Substitutions in a nanobody against a Bacteroidota anti-sigma factor antagonist

Target, the anti-sigma factor antagonist: MKYELEEQDKYTIITLKQEKVDSSIAPDIKSKLVKMHAEGVGNLVIDLADVKYMDSSGLSALLVGNRLFTEDGGDFILCNISDHVMKLINISQLDKVLSIVQNKEEAVDLVYMNELEREFKKENPDGE

Starting nanobody, numbered sequentially along the chain: EVQLVESGGGLVQAGGSLRLSCVASGITISNLVMAWYRQPPGNERDWVATILGGTTAYADSVKGRFTVSRDNAKNTLYLQMNSLEPEDTATYYCWDLQNDIWGQGTLVTVSS

Modelled complex:
Amino acid sequence: MKYELEEQDKYTIITLKQEKVDSSIAPDIKSKLVKMHAEGVGNLVIDLADVKYMDSSGLSALLVGNRLFTEDGGDFILCNISDHVMKLINISQLDKVLSIVQNKEEAVDLVYMNELEREFKKENPDGE
Amino acid sequence: EVQLVESGGGLVQAGGSLRLSCVASGITISNLVMAWYRQPPGNERDWVATILGGTTAYADSVKGRFTVSRDNAKNTLYLQMNSLEPEDTATYYCWDLQNDIWGQGTLVTVSS
């Protein structure tokens, strides 16, 4: 599969350079997400700007990534979602388990907001 | 032909449990978005639960009480319903999102 990476101190952005995210590439996406997590990426932004179509196989691969990153206390954030892909997520009711924002800028802002909140809780464990 | 057939409904007292089954034929459900909906008497269908792979999601009204699961070897979707309340009375349907196919429904009646 084709993709681009932007690696920064607190986050990585992976931009999927694929018009279709279906069973033909879902295993490759899953493998990449697992590898990135195993290599120590803590906060991941998935930029879907080029994705015009997704089926349940593609969505399932993203959900694997979501579980890996969020169960470790990190962020897994989707952005730039087309109307078609958003419709799939909404009708399945899986929007309730995913973090979705409009664009990369909002995703990065959310990562930094969440990192600040995590740092505050470390210094003030009583939640004040 | 693709068919979804629900079973396991019935009359149960409040606080009781039921397990619903949805047997699929003509398709393999293991990689599909599958869902449970319910239709209370005189009302529209309401979403109950969704399963895709290892991910599940639940309506707030059933969280902690209901569990959706799938047995791929039997090509069957399940809904385990615990701590049933009279408000859970409805006809329960399974749904294959991709093919937009519904089962016939199975009636659950919860008495006080």

All structures and outcomes here are computed predictions rather than measurements, and real binding may differ.

Round 1. Leu52Gln changes a CDR2 residue of the binder that lies against the target's Leu59, Ser60, Leu63 and Leu94. The prediction flags it as probably far looser than the current lead, which is still the starting nanobody. The model cannot place the variant reliably, likely because a polar amide is a poor partner for a patch made mostly of leucines. Leu52 stays.

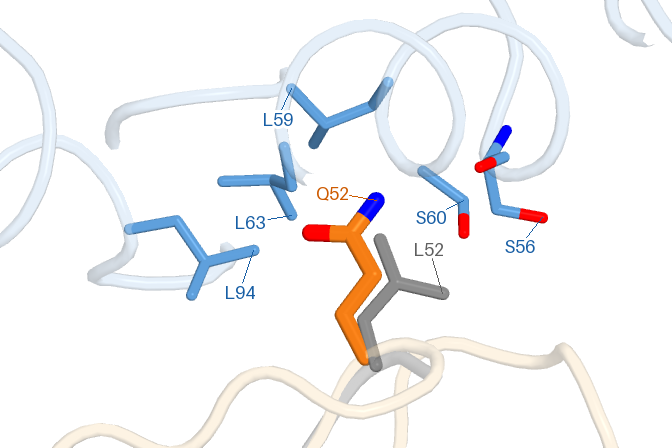
Leu52Gln overlaid on the lead's pose, with the old side chain gray, the new one orange, and target Ser56, Leu59, Ser60, Leu63 and Leu94 blue. Only one of the repeated predictions is pictured each time, with dashes for its possible hydrogen bonds; the discussion ignores those that don't recur across predictions.

Round 2. Val33Ile is in CDR1, where the valine rests on target Ser56 and Ser92. After this substitution, the binder is predicted to bind tighter, and the variant becomes the current lead. Isoleucine meets the same serines, so its extra carbon presumably fills the space better while keeping valine's branched shape.

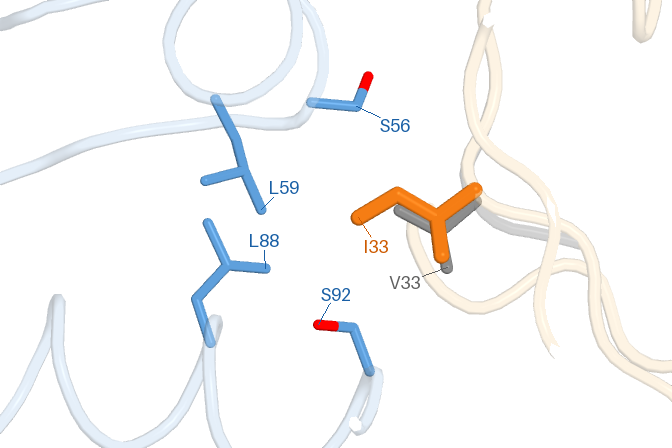
Val33Ile with target Ser56, Leu59, Leu88 and Ser92.

Round 3. Thr50Ser trims a CDR2 residue that hydrogen-bonds to the backbone of target Ser92 and sits against Leu94. The mutant is expected to bind less avidly than the current lead, so Thr50 is kept. Serine still makes the hydrogen bond but loses the Leu94 contact, which suggests that threonine's methyl group does useful work.

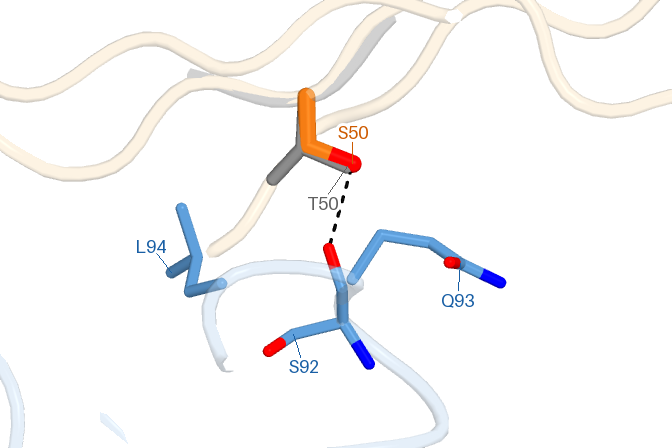
Thr50Ser with target Ser92, Gln93 and Leu94.

Round 4. Ala57Asp replaces a CDR2 alanine that only grazes target Gln93, Leu94 and Val97. It makes predicted binding much weaker and is dropped. No dependable pose emerges, but a larger, charged group may be hard to accommodate so close to nonpolar side chains.

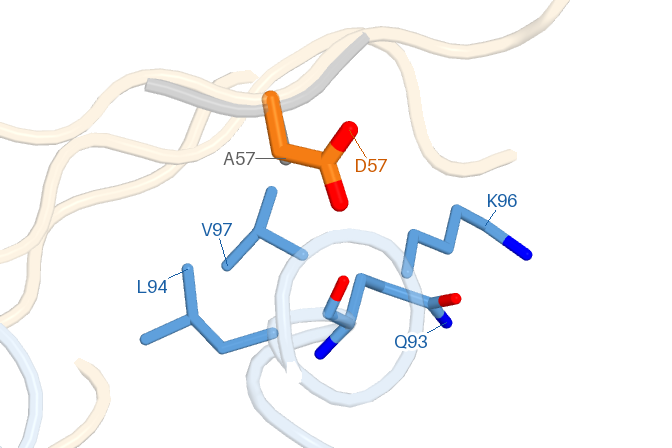
Ala57Asp overlaid on the lead's pose, with target Gln93, Leu94, Lys96 and Val97.

Round 5. Gly53Asp adds a side chain at a CDR2 position with no consistent target contact. In predicted binding, this one is probably indistinguishable from the current lead, and Gly53 stays. The aspartate does gain a hydrogen bond to target Ser60, but such a bond may only replace one that each group already makes with water.

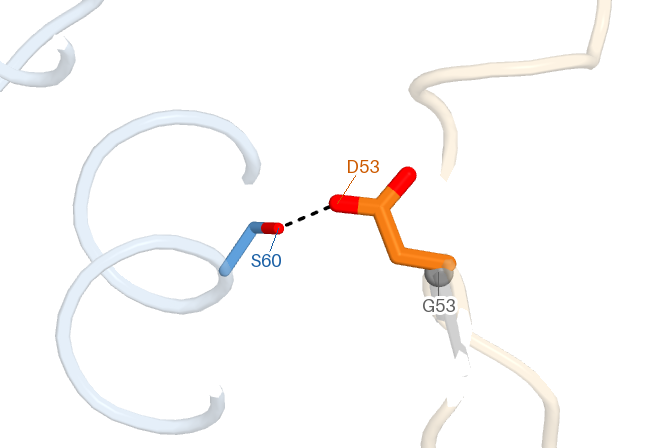
Gly53Asp with target Ser60.

Round 6. Ala57Tyr puts an aromatic ring in place of the alanine that skims target Gln93, Leu94 and Val97. With it, the binder is predicted to bind far more loosely, so the lead is unchanged. The model finds no convincing arrangement. Since tyrosine and aspartate both fare badly, lack of room looks a better explanation than charge alone.

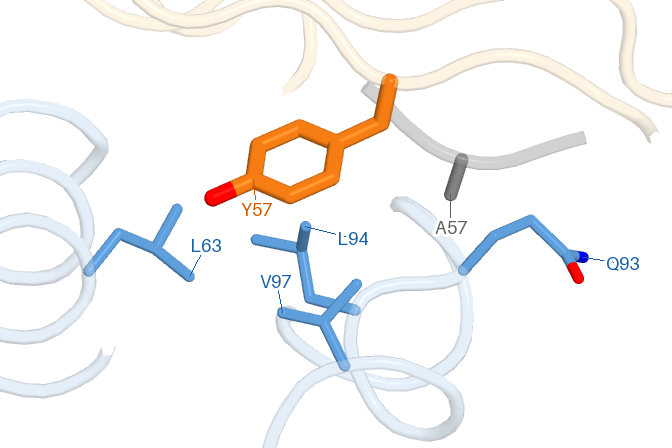
Ala57Tyr with target Leu63, Gln93, Leu94 and Val97.

Round 7. Thr50Leu removes the hydroxyl from the residue that bonds to the target's Ser92 backbone and touches Leu94. This mutant is expected to bind much less avidly than the current lead and is set aside. Its pose is uncertain. Leucine has no side-chain hydrogen bond to offer, and its extra bulk may also crowd the site.

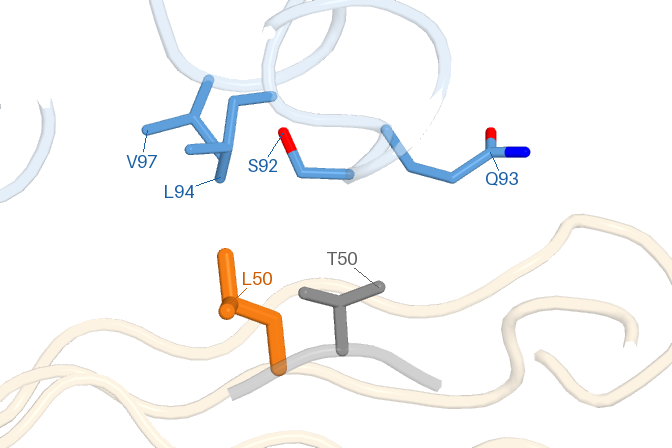
Thr50Leu with target Ser92, Gln93, Leu94 and Val97.

Round 8. Ile33Thr, Thr50Phe and Thr55Asp come together. On the target, Ile33 contacts Ser56 and Ser92, Thr50 engages Ser92 and Leu94, and Thr55 in CDR2 lies on Leu63 and hydrogen-bonds to Arg67. The combination makes predicted binding far weaker, and none of it is kept. No reliable complex is modelled. Phe50 is a reasonable suspect given the leucine result, but the three effects cannot be separated.

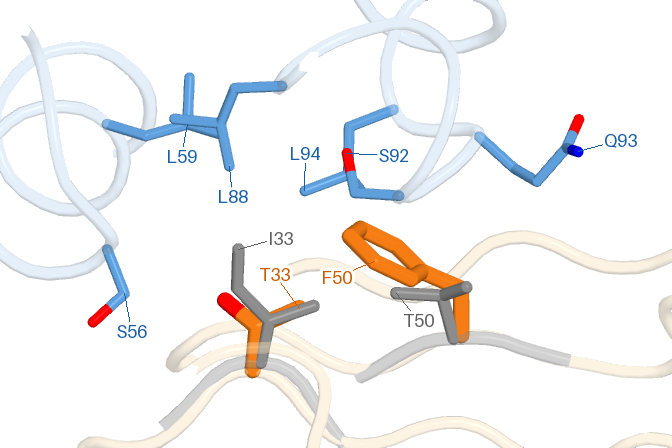
Ile33Thr and Thr50Phe overlaid on the lead's pose, with target Ser56, Leu59, Leu88, Ser92, Gln93 and Leu94.

Round 9. Ile33Pro changes only the CDR1 side chain that rests on target Ser56 and Ser92. The prediction flags it as probably much looser than the current lead, so Ile33 remains. The model does not settle on a binding mode. Proline has less reach, lacks a backbone NH and restricts the chain, so it may disturb both the packing and the local fold.

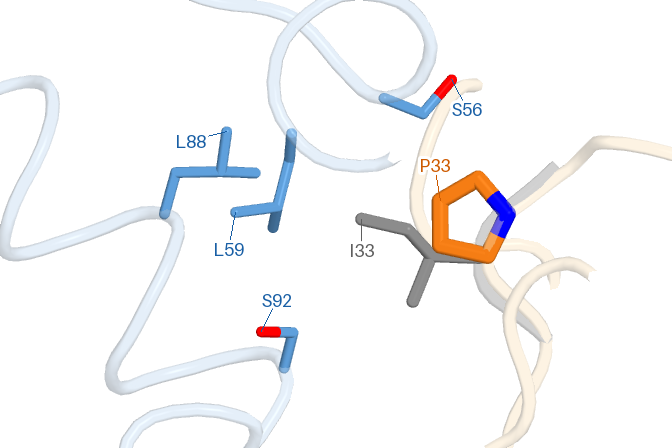
Ile33Pro overlaid on the lead's pose, with target Ser56, Leu59, Leu88 and Ser92.

Round 10. Leu97Phe enlarges a CDR3 residue that sits against target Ile91 and Ser92. After the swap, the binder is predicted to bind far more loosely, and Leu97 is retained. The ring keeps Ile91 and reaches Leu88 but leaves Ser92, while the binder's Asn31 loses its backbone hydrogen bond to target Ser56. The larger side chain seems to nudge the partners out of alignment.

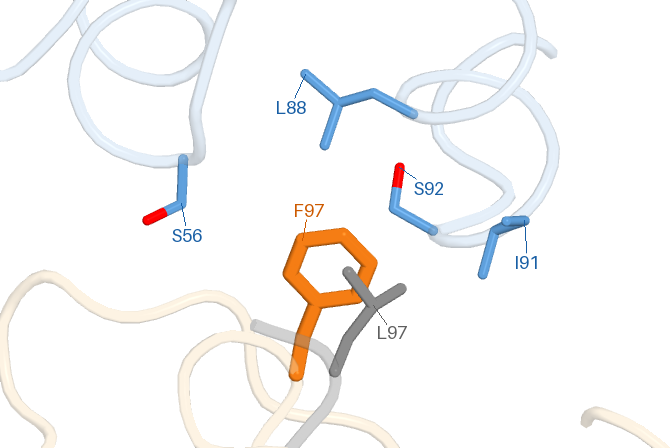
Leu97Phe with target Ser56, Leu88, Ile91 and Ser92.

Round 11. Leu52Val shortens the side chain that covers target Leu59, Ser60, Leu63 and Leu94. The mutant is expected to bind much less avidly than the current lead and goes no further. Valine touches only target Ser56 and Ser60, and the hydrogen bond from binder Thr55 to target Arg67 disappears. Being nonpolar is apparently not enough here, as the side chain must also reach the target's leucines.

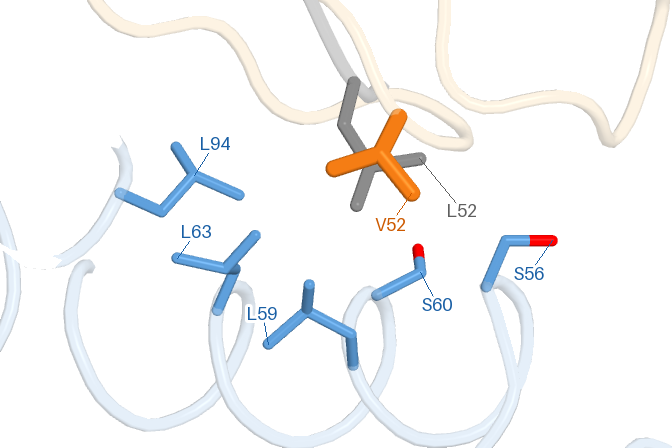
Leu52Val with target Ser56, Leu59, Ser60, Leu63 and Leu94.

Round 12. Asn31Gly and Leu32Asp in CDR1 are combined with Gly54Asp in CDR2. Asn31 makes a backbone hydrogen bond to target Ser56, Leu32 brushes the same serine, and Gly54 just reaches target Arg67. Together they make predicted binding stronger, and all three enter the current lead. Gly31 keeps the backbone bond, Asp32 has no lasting contact, and Asp54 remains only marginally in touch with Arg67. These contacts don't explain the gain. Attraction between Asp54 and the arginine is conceivable, but no single substitution can take the credit.

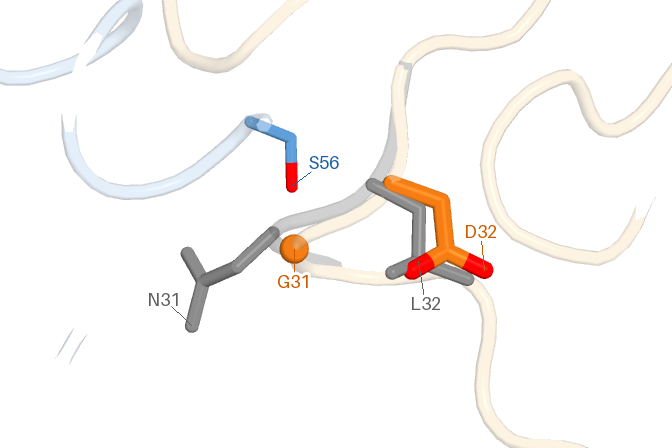
Asn31Gly and Leu32Asp with target Ser56.

Round 13. Leu52Glu, Asp54Leu and Leu97Tyr are made at once. Leu52 covers the target's leucine patch and Ser60, Asp54 grazes target Arg67, and Leu97 meets target Ile91 and Ser92. As modelled, the set is probably far looser than the current lead and is discarded. There is no trustworthy pose to inspect. Glu52 and Tyr97 echo the earlier polar and aromatic substitutions at those positions, so either could contribute, and the effect of Leu54 is unknown.

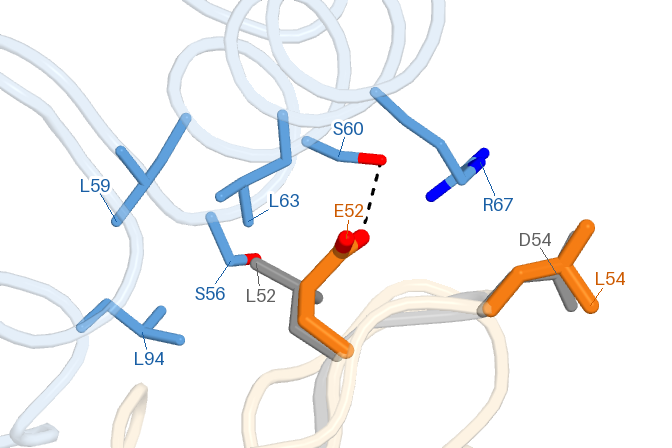
Leu52Glu and Asp54Leu with target Ser56, Leu59, Ser60, Leu63, Arg67 and Leu94.

Round 14. Ala57Gln puts a flexible, neutral side chain where alanine lightly touches target Gln93, Leu94 and Val97. After this change, the binder is predicted to bind much more loosely, so Ala57 stays. Glutamine settles against Val97, and other contacts shift. Binder Ile33 gains a backbone hydrogen bond to target Ser56 as Gly31 loses its own, and binder Thr50 and Thr55 gain packing against target Ser92 and Val97, respectively. Framework Trp47 comes away from target Lys96. The binder appears to move to make room, which fits the trouble with every larger residue tried here.

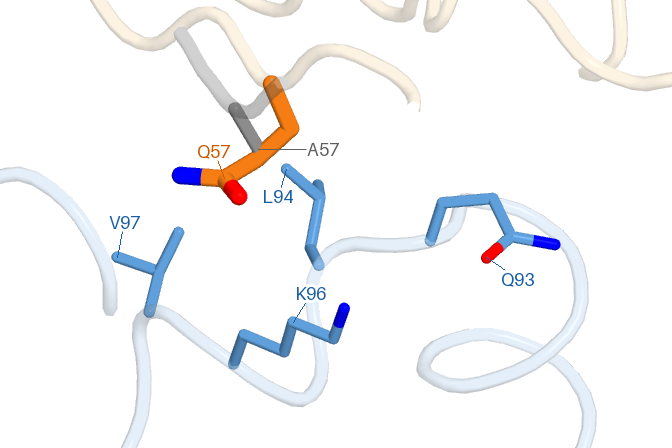
Ala57Gln with target Gln93, Leu94, Lys96 and Val97.

Round 15. Gln98Asp alters a CDR3 residue that hydrogen-bonds to target Ser56. The mutant is expected to bind more avidly than the current lead, and it takes over that role. Aspartate bonds to the same serine, so the contacts alone don't account for the difference. A charged acceptor on a shorter, less flexible side chain may make that bond more favorable.

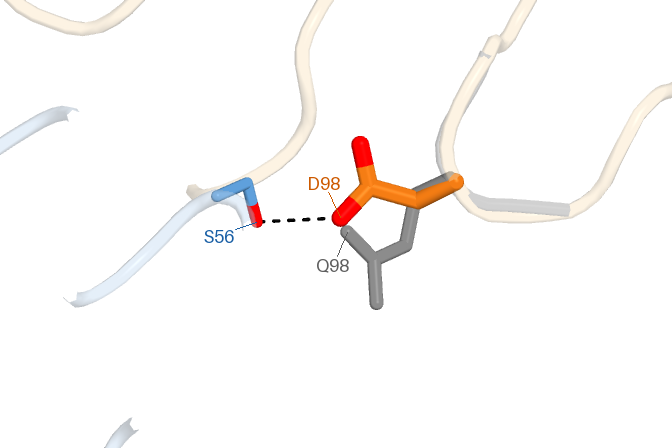
Gln98Asp with target Ser56.

Round 16. Thr50Ile keeps the branched shape of the residue that bonds to the target's Ser92 backbone and touches Leu94, but exchanges its hydroxyl for an ethyl group. This makes predicted binding far weaker, and Thr50 stays. The variant cannot be placed with confidence. Taken with serine and leucine, the result suggests that this site needs a small residue with both a hydroxyl and a methyl.

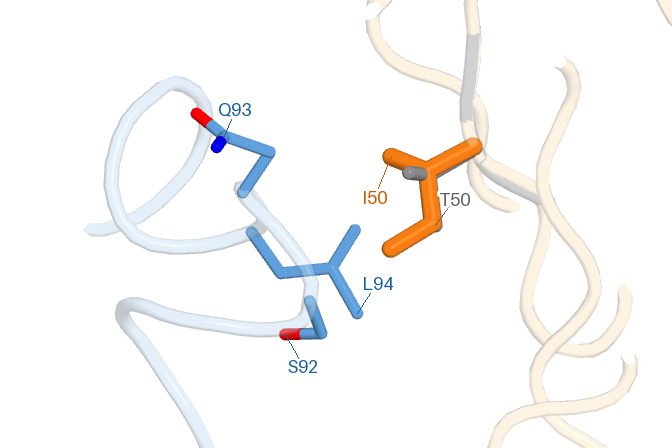
Thr50Ile overlaid on the lead's pose, with target Ser92, Gln93 and Leu94.

The best design overall is the lead from round 15, carrying Asn31Gly, Leu32Asp, Val33Ile, Gly54Asp and Gln98Asp. It is predicted to bind far better than the starting nanobody, and its interface is modelled with confidence.

Final sequence: EVQLVESGGGLVQAGGSLRLSCVASGITISGDIMAWYRQPPGNERDWVATILGDTTAYADSVKGRFTVSRDNAKNTLYLQMNSLEPEDTATYYCWDLDNDIWGQGTLVTVSS

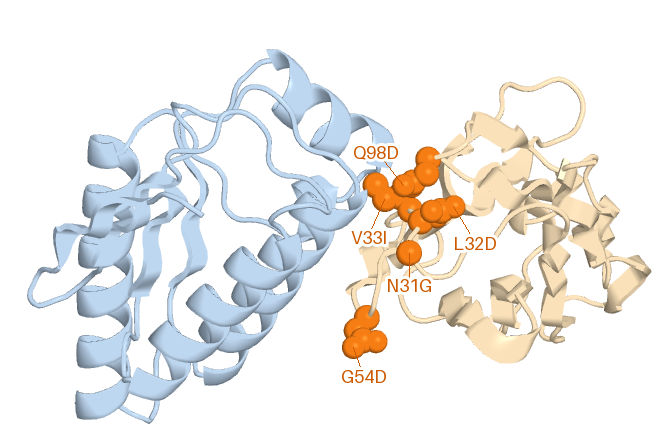
The whole final complex, with the target pale blue, the binder pale orange and the side chains that differ from the start as orange spheres.

For this largely helical site, the predictions favor closely fitting aliphatic side chains supported by hydrogen bonds. The binder's Leu52 covers the target's Leu59, Leu63 and Leu94, and its Leu97 suits target Ile91 and Ser92. Isoleucine is preferred at binder position 33, against target Ser56 and Ser92. Threonine is preferred at 50, where it both bonds to the target's Ser92 backbone and packs against Leu94. Target Ser56 takes hydrogen bonds from the binder's Gly31 backbone and from position 98, where aspartate is favored over glutamine.

The binder's Trp47 rests on target Gln93 and Lys96, and its Trp95 on Ile91, though neither is varied here. Binder Thr55 ends up against target Leu63 and Val97, without its initial bond to Arg67. Gly31, Asp32 and Asp54 are supported only as a group.

The predictions argue against polar or shorter residues at binder position 52, proline at 33, an aromatic ring at 97, larger nonpolar residues or serine at 50, and anything bulkier than alanine at 57. That alanine makes very little contact yet seems to have no room to grow, while an added hydrogen bond from position 53 brings no predicted gain. Judge a substitution here by how well it preserves the overall fit, as well as by the contacts it adds.